# Tuning a minibinder against a plant leucine-rich repeat protein

The surface this binder covers lies near the C-terminal end of the target: a short exposed strand, a loop, a single helical turn and the polar stretch that follows. The target is a sequence from isoform 2 of Plant intracellular Ras-group-related LRR protein 7, from flowering plants (Mesangiospermae).

Target sequence: MGCCSSRSADSPASRVTRWRSTGIVALRDARLKVVPNEVLQVGNSLRILDLTNNKIAEIPQEVGTLVNMQRLVLAGNLVESIPANIGYLRNLKILTLDRNKISVLPEELGSLSNLQQLSISQNSLSRLPKSVGDLRNNQINS

Starting binder, 81 residues: QKKIQGLKIERKEDEKGKIFREIVLSLFSNLSEKNVKILKEKFKAKEIGKYSYLWKVDEEQNEKHRGDLRSIFSSIPKSSQ

Computed backbone of the complex, before any changes:
């Protein structure tokens, strides 16, 4: 007995267990360069992912597998594009992309029928996808 | 190079409980004269700063004017460079 691993509070497995219990991953101001694999391991339990003020440049396609996510906050990163698989996040209510380096948004953004808030300021956009005009006034969330 | 300073879309509820989307679009250069007119006349958009517009879209307007919205968003010109 006599090993520190029994506390495992900082281990990846302990973090995933805790995050699955709360449904919330908040890793703000953590100097992250990538989305940690542990986030993907939370799976269907993940409801809120807040990665505000990191140095993430790429969002993995596998983010689209986190299908119960309701809030995705990526403000203040180095993201250049959003994967088309974002469109699989049909429960997403809040998408915050401010202060990144995004130059193009996928047309699949319009598939987010439950989206209540979209915020995209201080990026590198030259145009918007037509599908942004298709976001509807959905009554599910009242 | 950059054409869009920002976009914010927020679903809100008015005092009668009717759902609408509030849209703020901020640009580095203006929309065409035609599109500014559409925003102001069909959506009653408010100019809240230089090349910055605020408007609201309820479900009726969304159904009637979605083509105009799609056209406005898709017509923001690409850099010619």
């Amino acid at each position: 007995m006599g090993c520190c691993s029994s506390r495992s509070a900082d281990s990846p497995a302990s973090r995933v267990t805790r995050w699955r219990s709360t449904g919330i991953v908040a890793l703000r101001d953590a100097r992250l360069k990538v989305v940690p694999n542990e986030v993907l391991q939370v799976g269907n339990s993940l409801r809120i992912l807040d990665l505000t003020n990191n140095k993430i440049a790429e969002i993995p396609q596998e983010v689209g597998t986190l299908v119960n996510m309701q809030r995705l906050v990526l403000a203040g990163n180095l993201v250049e594009s959003i994967p088309a698989n974002i469109g699989y996040l049909r429960n997403l209510k809040i998408l915050t992309l401010d202060r990144n380096k995004i130059s193009v948004l996928p047309e699949e953004l319009g598939s987010l029928s439950n989206l209540q808030q979209l915020s995209i300021s201080q990026n590198s956009l030259s145009r918007l996808p037509k599908s942004v005009g298709d976001l509807r006034n959905n009554q599910i969330n009242s | 190079q950059k054409k869009i300073q920002g976009l914010k879309i927020e679903r809100k509820e008015d005092e009668k409980g009717k759902i609408f989307r509030e849209i703020v679009l901020s640009l580095f250069s203006n929309l065409s004269e035609k599109n500014v007119k559409i925003l102001k006349e069909k959506f009653k958009a408010k100019e809240i700063g230089k090349y910055s517009y605020l408007w609201k879209v309820d479900e009726e307007q969304n159904e009637k004017h979605r083509g105009d919205l799609r056209s406005i968003f898709s017509s923001i010109p690409k850099s010619s460079q």

The binder's first strand pairs with the target's strand, Q117 to S121, while its second helix lies against the target's helical turn, K130 to D134. Every structure and binding outcome here is computed, with nothing measured experimentally. Each variant is compared with the parent, the best design up to that point. Changes are always in the binder, and the residues they contact belong to the target.

## 1. N62Q

N62, in the binder's second helix, only grazes target G133 and R136. With glutamine there, the variant is predicted to bind better and becomes the parent. Q62 hydrogen-bonds to the backbone of G133, so the extra methylene probably brings the amide within reach of the helical turn.

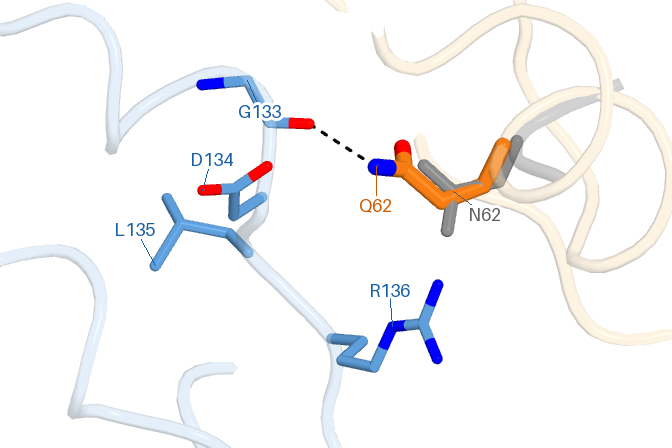
N62Q beside target G133 to R136, with the old side chain gray, the new one orange and the target's residues blue. Only one of the repeated predictions is pictured each time, with dashes for its possible hydrogen bonds; the description keeps to bonds found in a majority of the models.

## 2. K3A+Q5K+R11Q

K3, in the N-terminal loop, pairs its backbone with target L125 and rests against S126. In the first strand, Q5 pairs with Q122, and R11 both pairs with and leans on Q116. This combination is a better predicted binder, and all three changes join Q62 in the parent.

A3 and K5 keep the old contacts. Q11 holds on to Q116 and adds packing and a hydrogen bond to the backbone of N138, while binder R21 gains contact with L135. The new bond is a plausible contributor, but no change is tested alone.

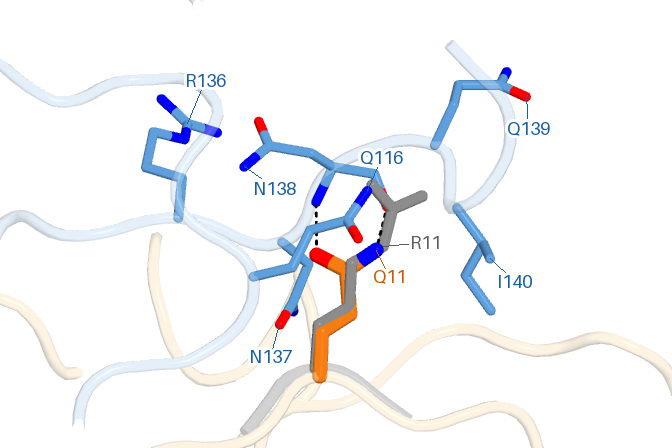
R11Q with target Q116 and R136 to I140.

## 3. Q62M

Methionine replaces the helix glutamine that bonds to the backbone of target G133. The variant is predicted to bind worse. M62 merely brushes G133 and L135, and binder R66 now sits near the like-charged R136. Methionine has the reach but cannot donate a hydrogen bond, which suggests that the amide matters as well as the length.

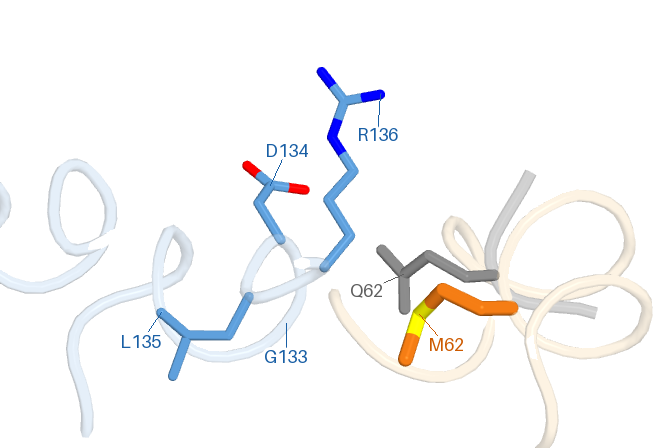
Q62M next to target G133 to R136.

## 4. E10Q

E10, in the first strand, makes glancing contact with target Q116 and Q117. Predicted binding is about the same without its charge, and the parent stays. Q10 settles against Q117, but binder R21 loses its hold on R136; the two effects may offset each other.

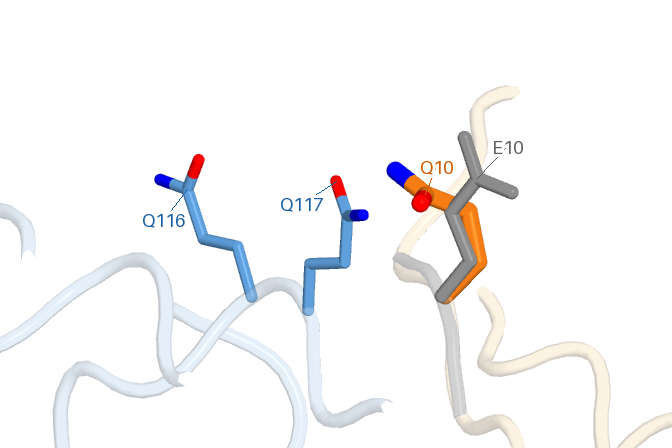
E10Q alongside target Q116 and Q117.

## 5. E13D

E13 lies farther along the first strand, with no consistent target contact. Shortening it leaves predicted binding essentially unchanged, so the change is not kept. D13 is equally detached, as expected for a position outside the interface.

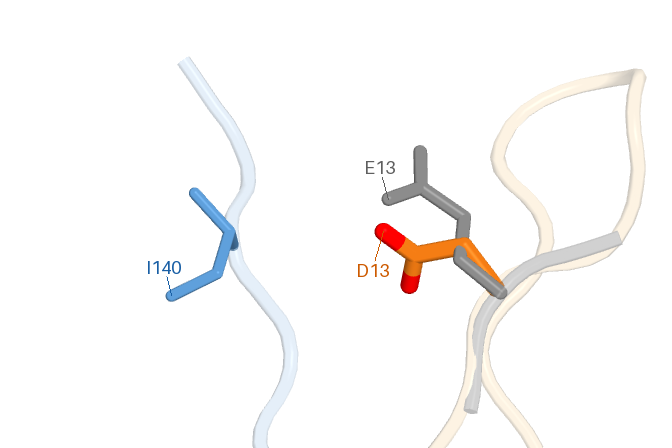
E13D and target I140.

## 6. G6A+S71E+P77A

G6 in the first strand skims target I120 and S121, S71 in the second helix has no lasting contact, and P77 in the tail skims S126. The variant is a comparable predicted binder, and the parent is retained. A6 rests on S121, while E71 and A77 engage no more than their predecessors. These positions look peripheral.

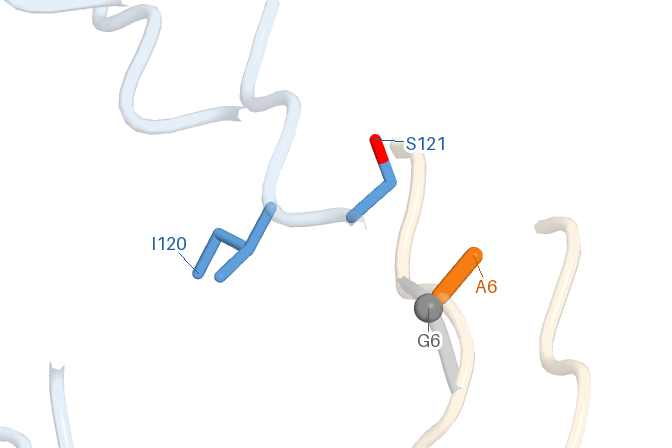
G6A near target I120 and S121.

## 7. R70Y

R70, in the second helix, lies across target K130, G133 and D134, forming a salt bridge with D134 despite the nearby positive charge of K130. Tyrosine makes a poorer predicted binder. Y70 contacts only K130. The salt bridge and broader packing are apparently worth more than any relief from charge repulsion.

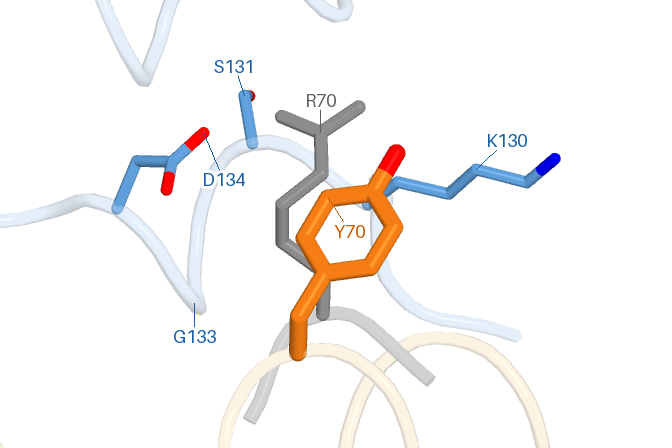
R70Y with target K130, S131, G133 and D134.

## 8. I19T+R21T+R66H

In the second strand, I19 rests on target N137, and R21 hydrogen-bonds to the backbones of L115, L135 and R136, with its own backbone bonded to N137. In the helix, R66 forms a salt bridge with D134. Changing all three is predicted to weaken binding.

T19 hydrogen-bonds to N137, but T21 hardly reaches R136 and N137, and H66 disengages. The Q11–N138 bond and the salt bridge from binder E59 to R136 also disappear. The short threonine's new bonds probably cannot make up for losing both arginines.

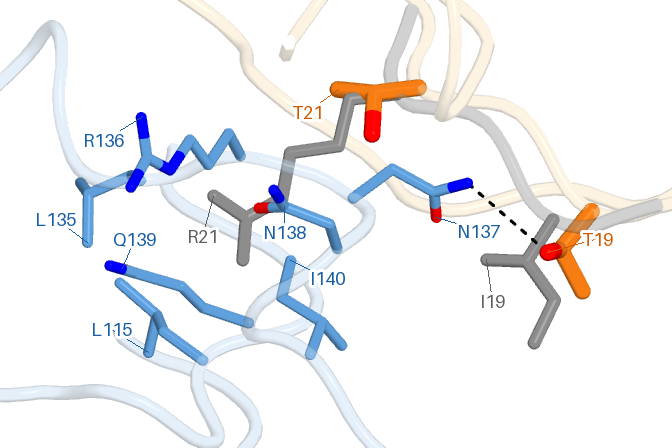
R21T and I19T with target L115 and L135 to I140.

## 9. G6K+Q11I+L69T

G6 lightly touches target I120 and S121, Q11 engages Q116 and N138, and L69 in the second helix just meets G133. This variant is predicted to bind worse.

K6 lies against S121 and T69 against G133. I11 keeps its pairing with Q116 and touches N137, but has no polar group to bond with N138. The E59–R136 salt bridge and R70's contact with G133 go too. These losses may explain the decline, though no single change can be blamed.

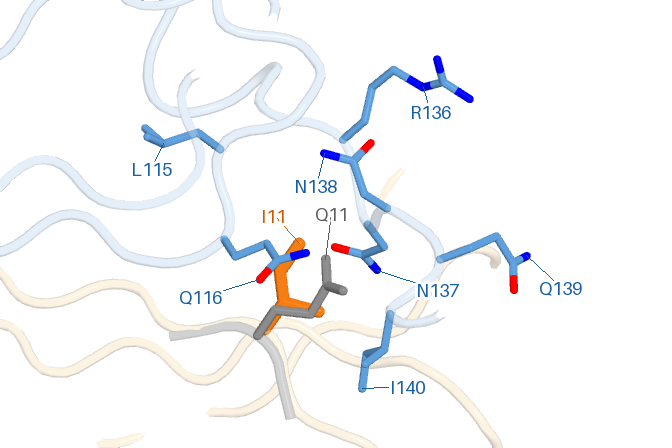
Q11I among target L115, Q116 and R136 to I140.

## 10. E63D+R70A+F73Q

All three sit in the second helix. E63 grazes target R136, R70 bridges to D134, and F73 covers L128, V132 and G133. The result is a far poorer predicted binder.

D63 and A70 make no steady contact. Q73 still touches L128 and bonds to the backbone of P129, but leaves V132 and G133. Binder L7 and K8 gain contacts, while Q11, I19 and R21 lose some. Uncovering a hydrophobic patch while removing a salt bridge probably loosens the helix.

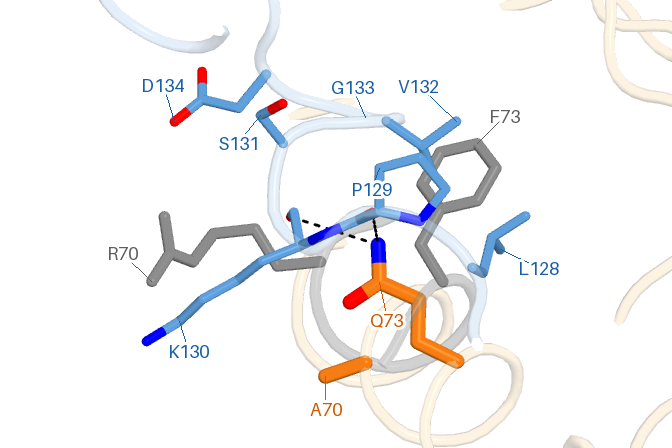
F73Q and R70A facing target L128 to D134.

## 11. I4E

I4, in the N-terminal loop, pairs its backbone with target L125 and nestles along L125 to L128. With glutamate, the design is predicted to bind worse. E4 leaves that site and only brushes S121 and Q122. Binder K2 and A3 lose their contacts as well, and the binder's C-terminal tail moves in, with S79 pairing to L125. A carboxylate is probably ill suited to this leucine-lined spot.

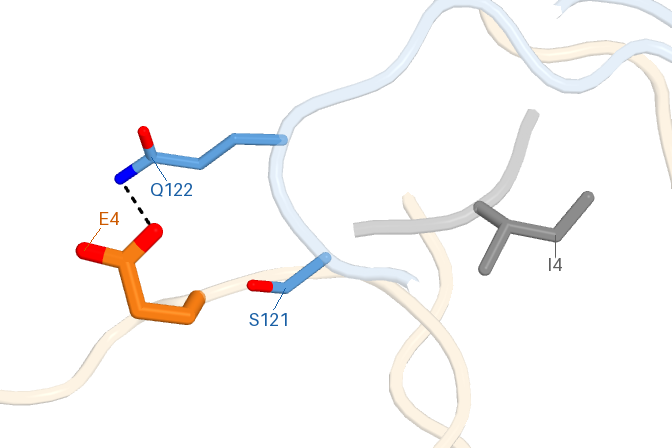
I4E near target S121 and Q122, with the old binder laid onto the new pose.

## 12. I9W

I9, in the first strand, pairs with target L118 and packs against it. The tryptophan variant is a poorer predicted binder. Yet W9 keeps both interactions and also reaches V132 and L135, so the contacts do not explain the result. The large ring may crowd the space between strand and helical turn.

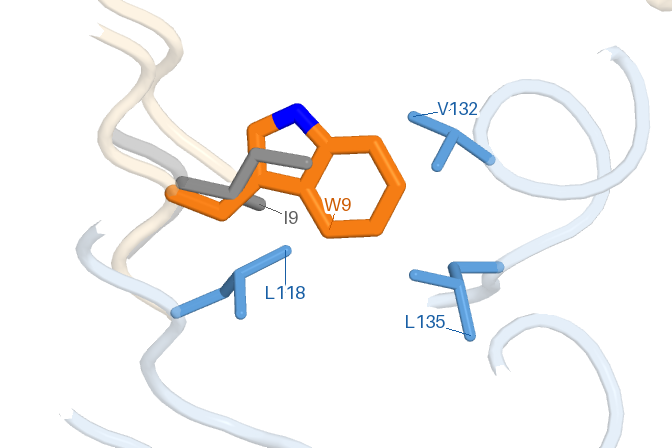
W9 from the I9W change, with target L118, V132 and L135.

## 13. A3G+L7I+Q62L

A3 pairs with target L125, L7 in the first strand pairs with I120 and touches L128, and Q62 bonds to G133. Together the changes are predicted to bind far worse.

G3 loses its pairing, and neighbouring K2 releases S124. I7 keeps its contacts and adds packing with I120. L62 rests on R136 without the G133 bond, and the E59 salt bridge is lost. Glycine may loosen the loop, while leucine, like methionine, lacks the amide; the individual costs are unresolved.

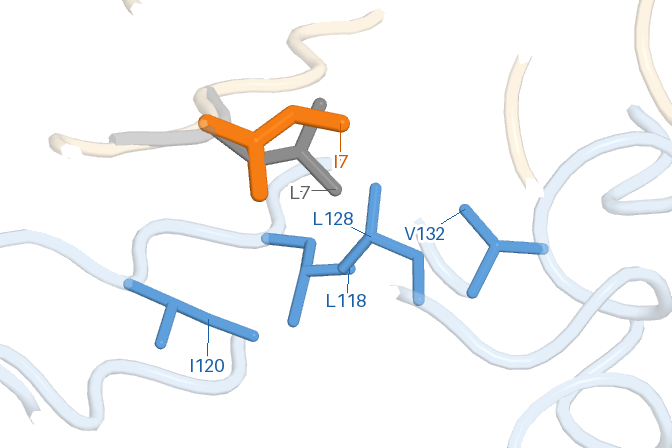
L7I with target L118, I120, L128 and V132.

## 14. I4Y+L25F+E59M

I4 lines target L125 to L128, L25 in the second strand just reaches L128, and E59 in the second helix forms a salt bridge with R136. This is a much poorer predicted binder.

Y4 keeps the packing but not the backbone bond to L125. F25 contacts L128 as binder L7 loses it, suggesting crowding by the new rings. M59 only grazes N137, R66 comes close to R136, and the Q11–N138 bond breaks. Both added bulk and the missing charge could contribute.

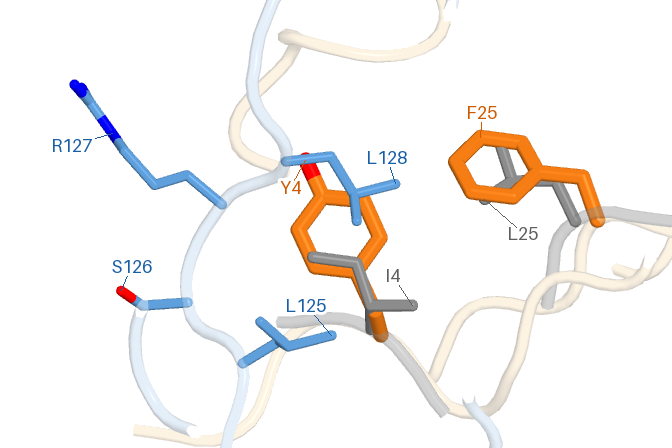
I4Y and L25F beside target L125 to L128.

## 15. R21L+R70F+F73Y

R21 bonds to the backbones of target L115, L135 and R136, R70 bridges to D134, and F73 covers L128, V132 and G133. The variant is predicted to bind worse.

Y73 and F70 preserve the old packing, L21 lies against R136 and N137, and binder Q62 gains a bond to L135. R21's hydrogen bonds and R70's salt bridge are gone, however, which suggests that packing cannot replace the arginines' polar interactions.

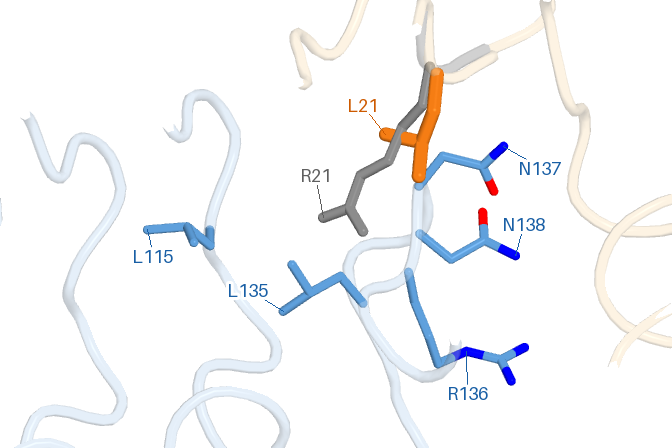
R21L with target L115 and L135 to N138.

## 16. R21Y

Here only R21 changes, the second-strand residue linking target L115, L135 and R136. Tyrosine gives a poorer predicted binder. Y21 bonds to the backbone of R136 and touches N137, but lets go of L115 and L135. Although Q62 picks up L135, the Q11–N138 and E59–R136 interactions vanish. A lone hydroxyl evidently cannot match a guanidinium group in serving several backbone carbonyls at once.

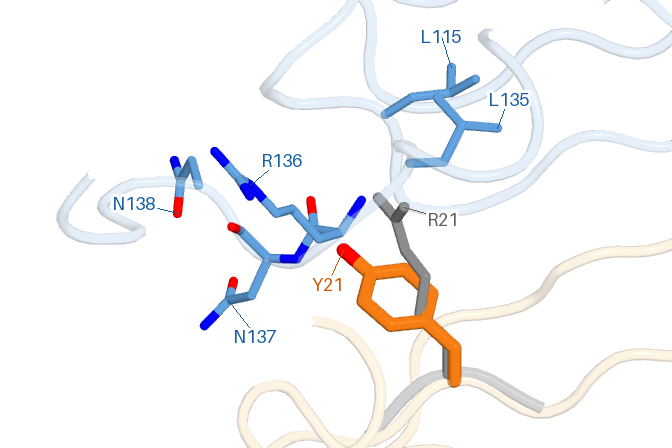
R21Y with target L115 and L135 to N138.

## 17. E13K

This change reverses the charge of E13, the first-strand residue with no stable target contact. Predicted binding is much the same, and the parent stands. K13 also stays clear of the target, so charge here seems unimportant.

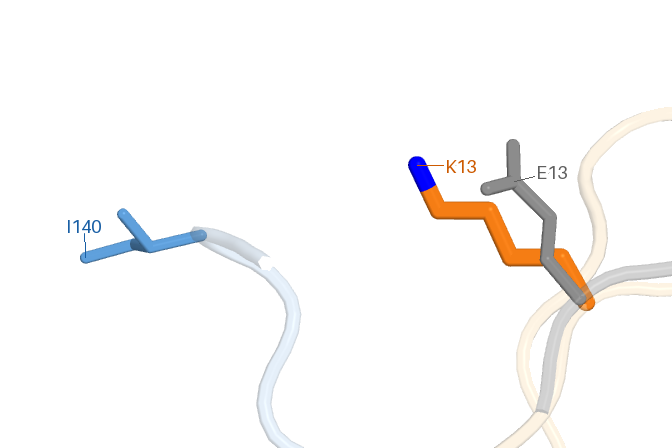
E13K and target I140.

## 18. L69G

L69, in the second helix, makes only slight contact with target G133. With glycine, the variant is predicted to bind far worse. G69 has no steady contact and the pose shifts: binder I72 meets L115 and F73 meets L109 and P129, while L7, Q11 and I19 lose contacts. So small a direct contact hardly accounts for this. More likely, leucine supports the binder's own fold, and glycine leaves a cavity and destabilizes the helix.

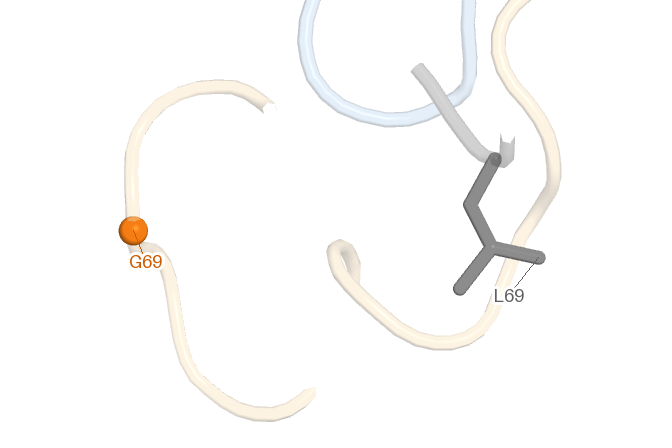
L69G, with the old binder laid onto the new pose and no target residue close enough to draw.

## What this target wants

The best design is variant 2, carrying K3A+Q5K+R11Q+N62Q. It is predicted to bind far better than the start, with a confidently modelled interface.

Final binder: QKAIKGLKIEQKEDEKGKIFREIVLSLFSNLSEKNVKILKEKFKAKEIGKYSYLWKVDEEQQEKHRGDLRSIFSSIPKSSQ

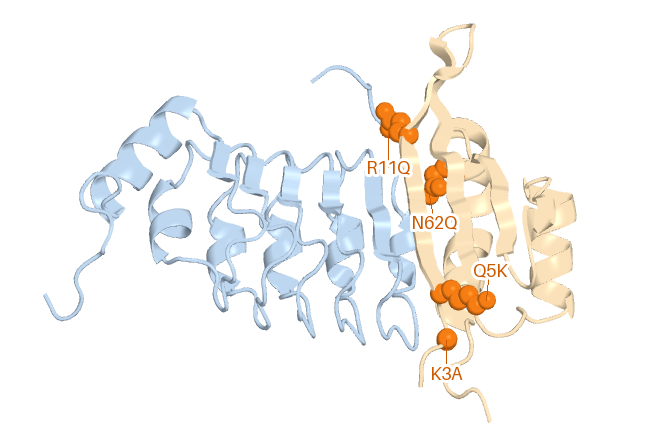
The final complex, with the target pale blue, the binder pale orange and the side chains that differ from the start as orange spheres.

The predictions favor continuous backbone pairing, from binder positions 3 and 4 on target L125 through 5, 7, 9 and 11 on Q122, I120, L118 and Q116. They favor moderately sized hydrophobic side chains at I4, L7 and I9, with an aromatic at 73 covering target L128 and V132, and leucine at 69, probably supporting the helix.

Around the target's helical turn and the stretch beyond, they favor long polar side chains. Binder R21 and Q62 bond to exposed backbone, and R70 pairs with D134; single changes support each. Q11 on N138, R66 on D134 and E59 on R136 also appear useful, although they are changed only in combinations.

Binder positions 10 and 13 tolerate the changes tried, as do 6, 71 and 77 in one combination. The predictions argue against a negative charge at 4, a bulky ring at 9, glycine at 69, and trading the polar anchors for hydrophobic packing.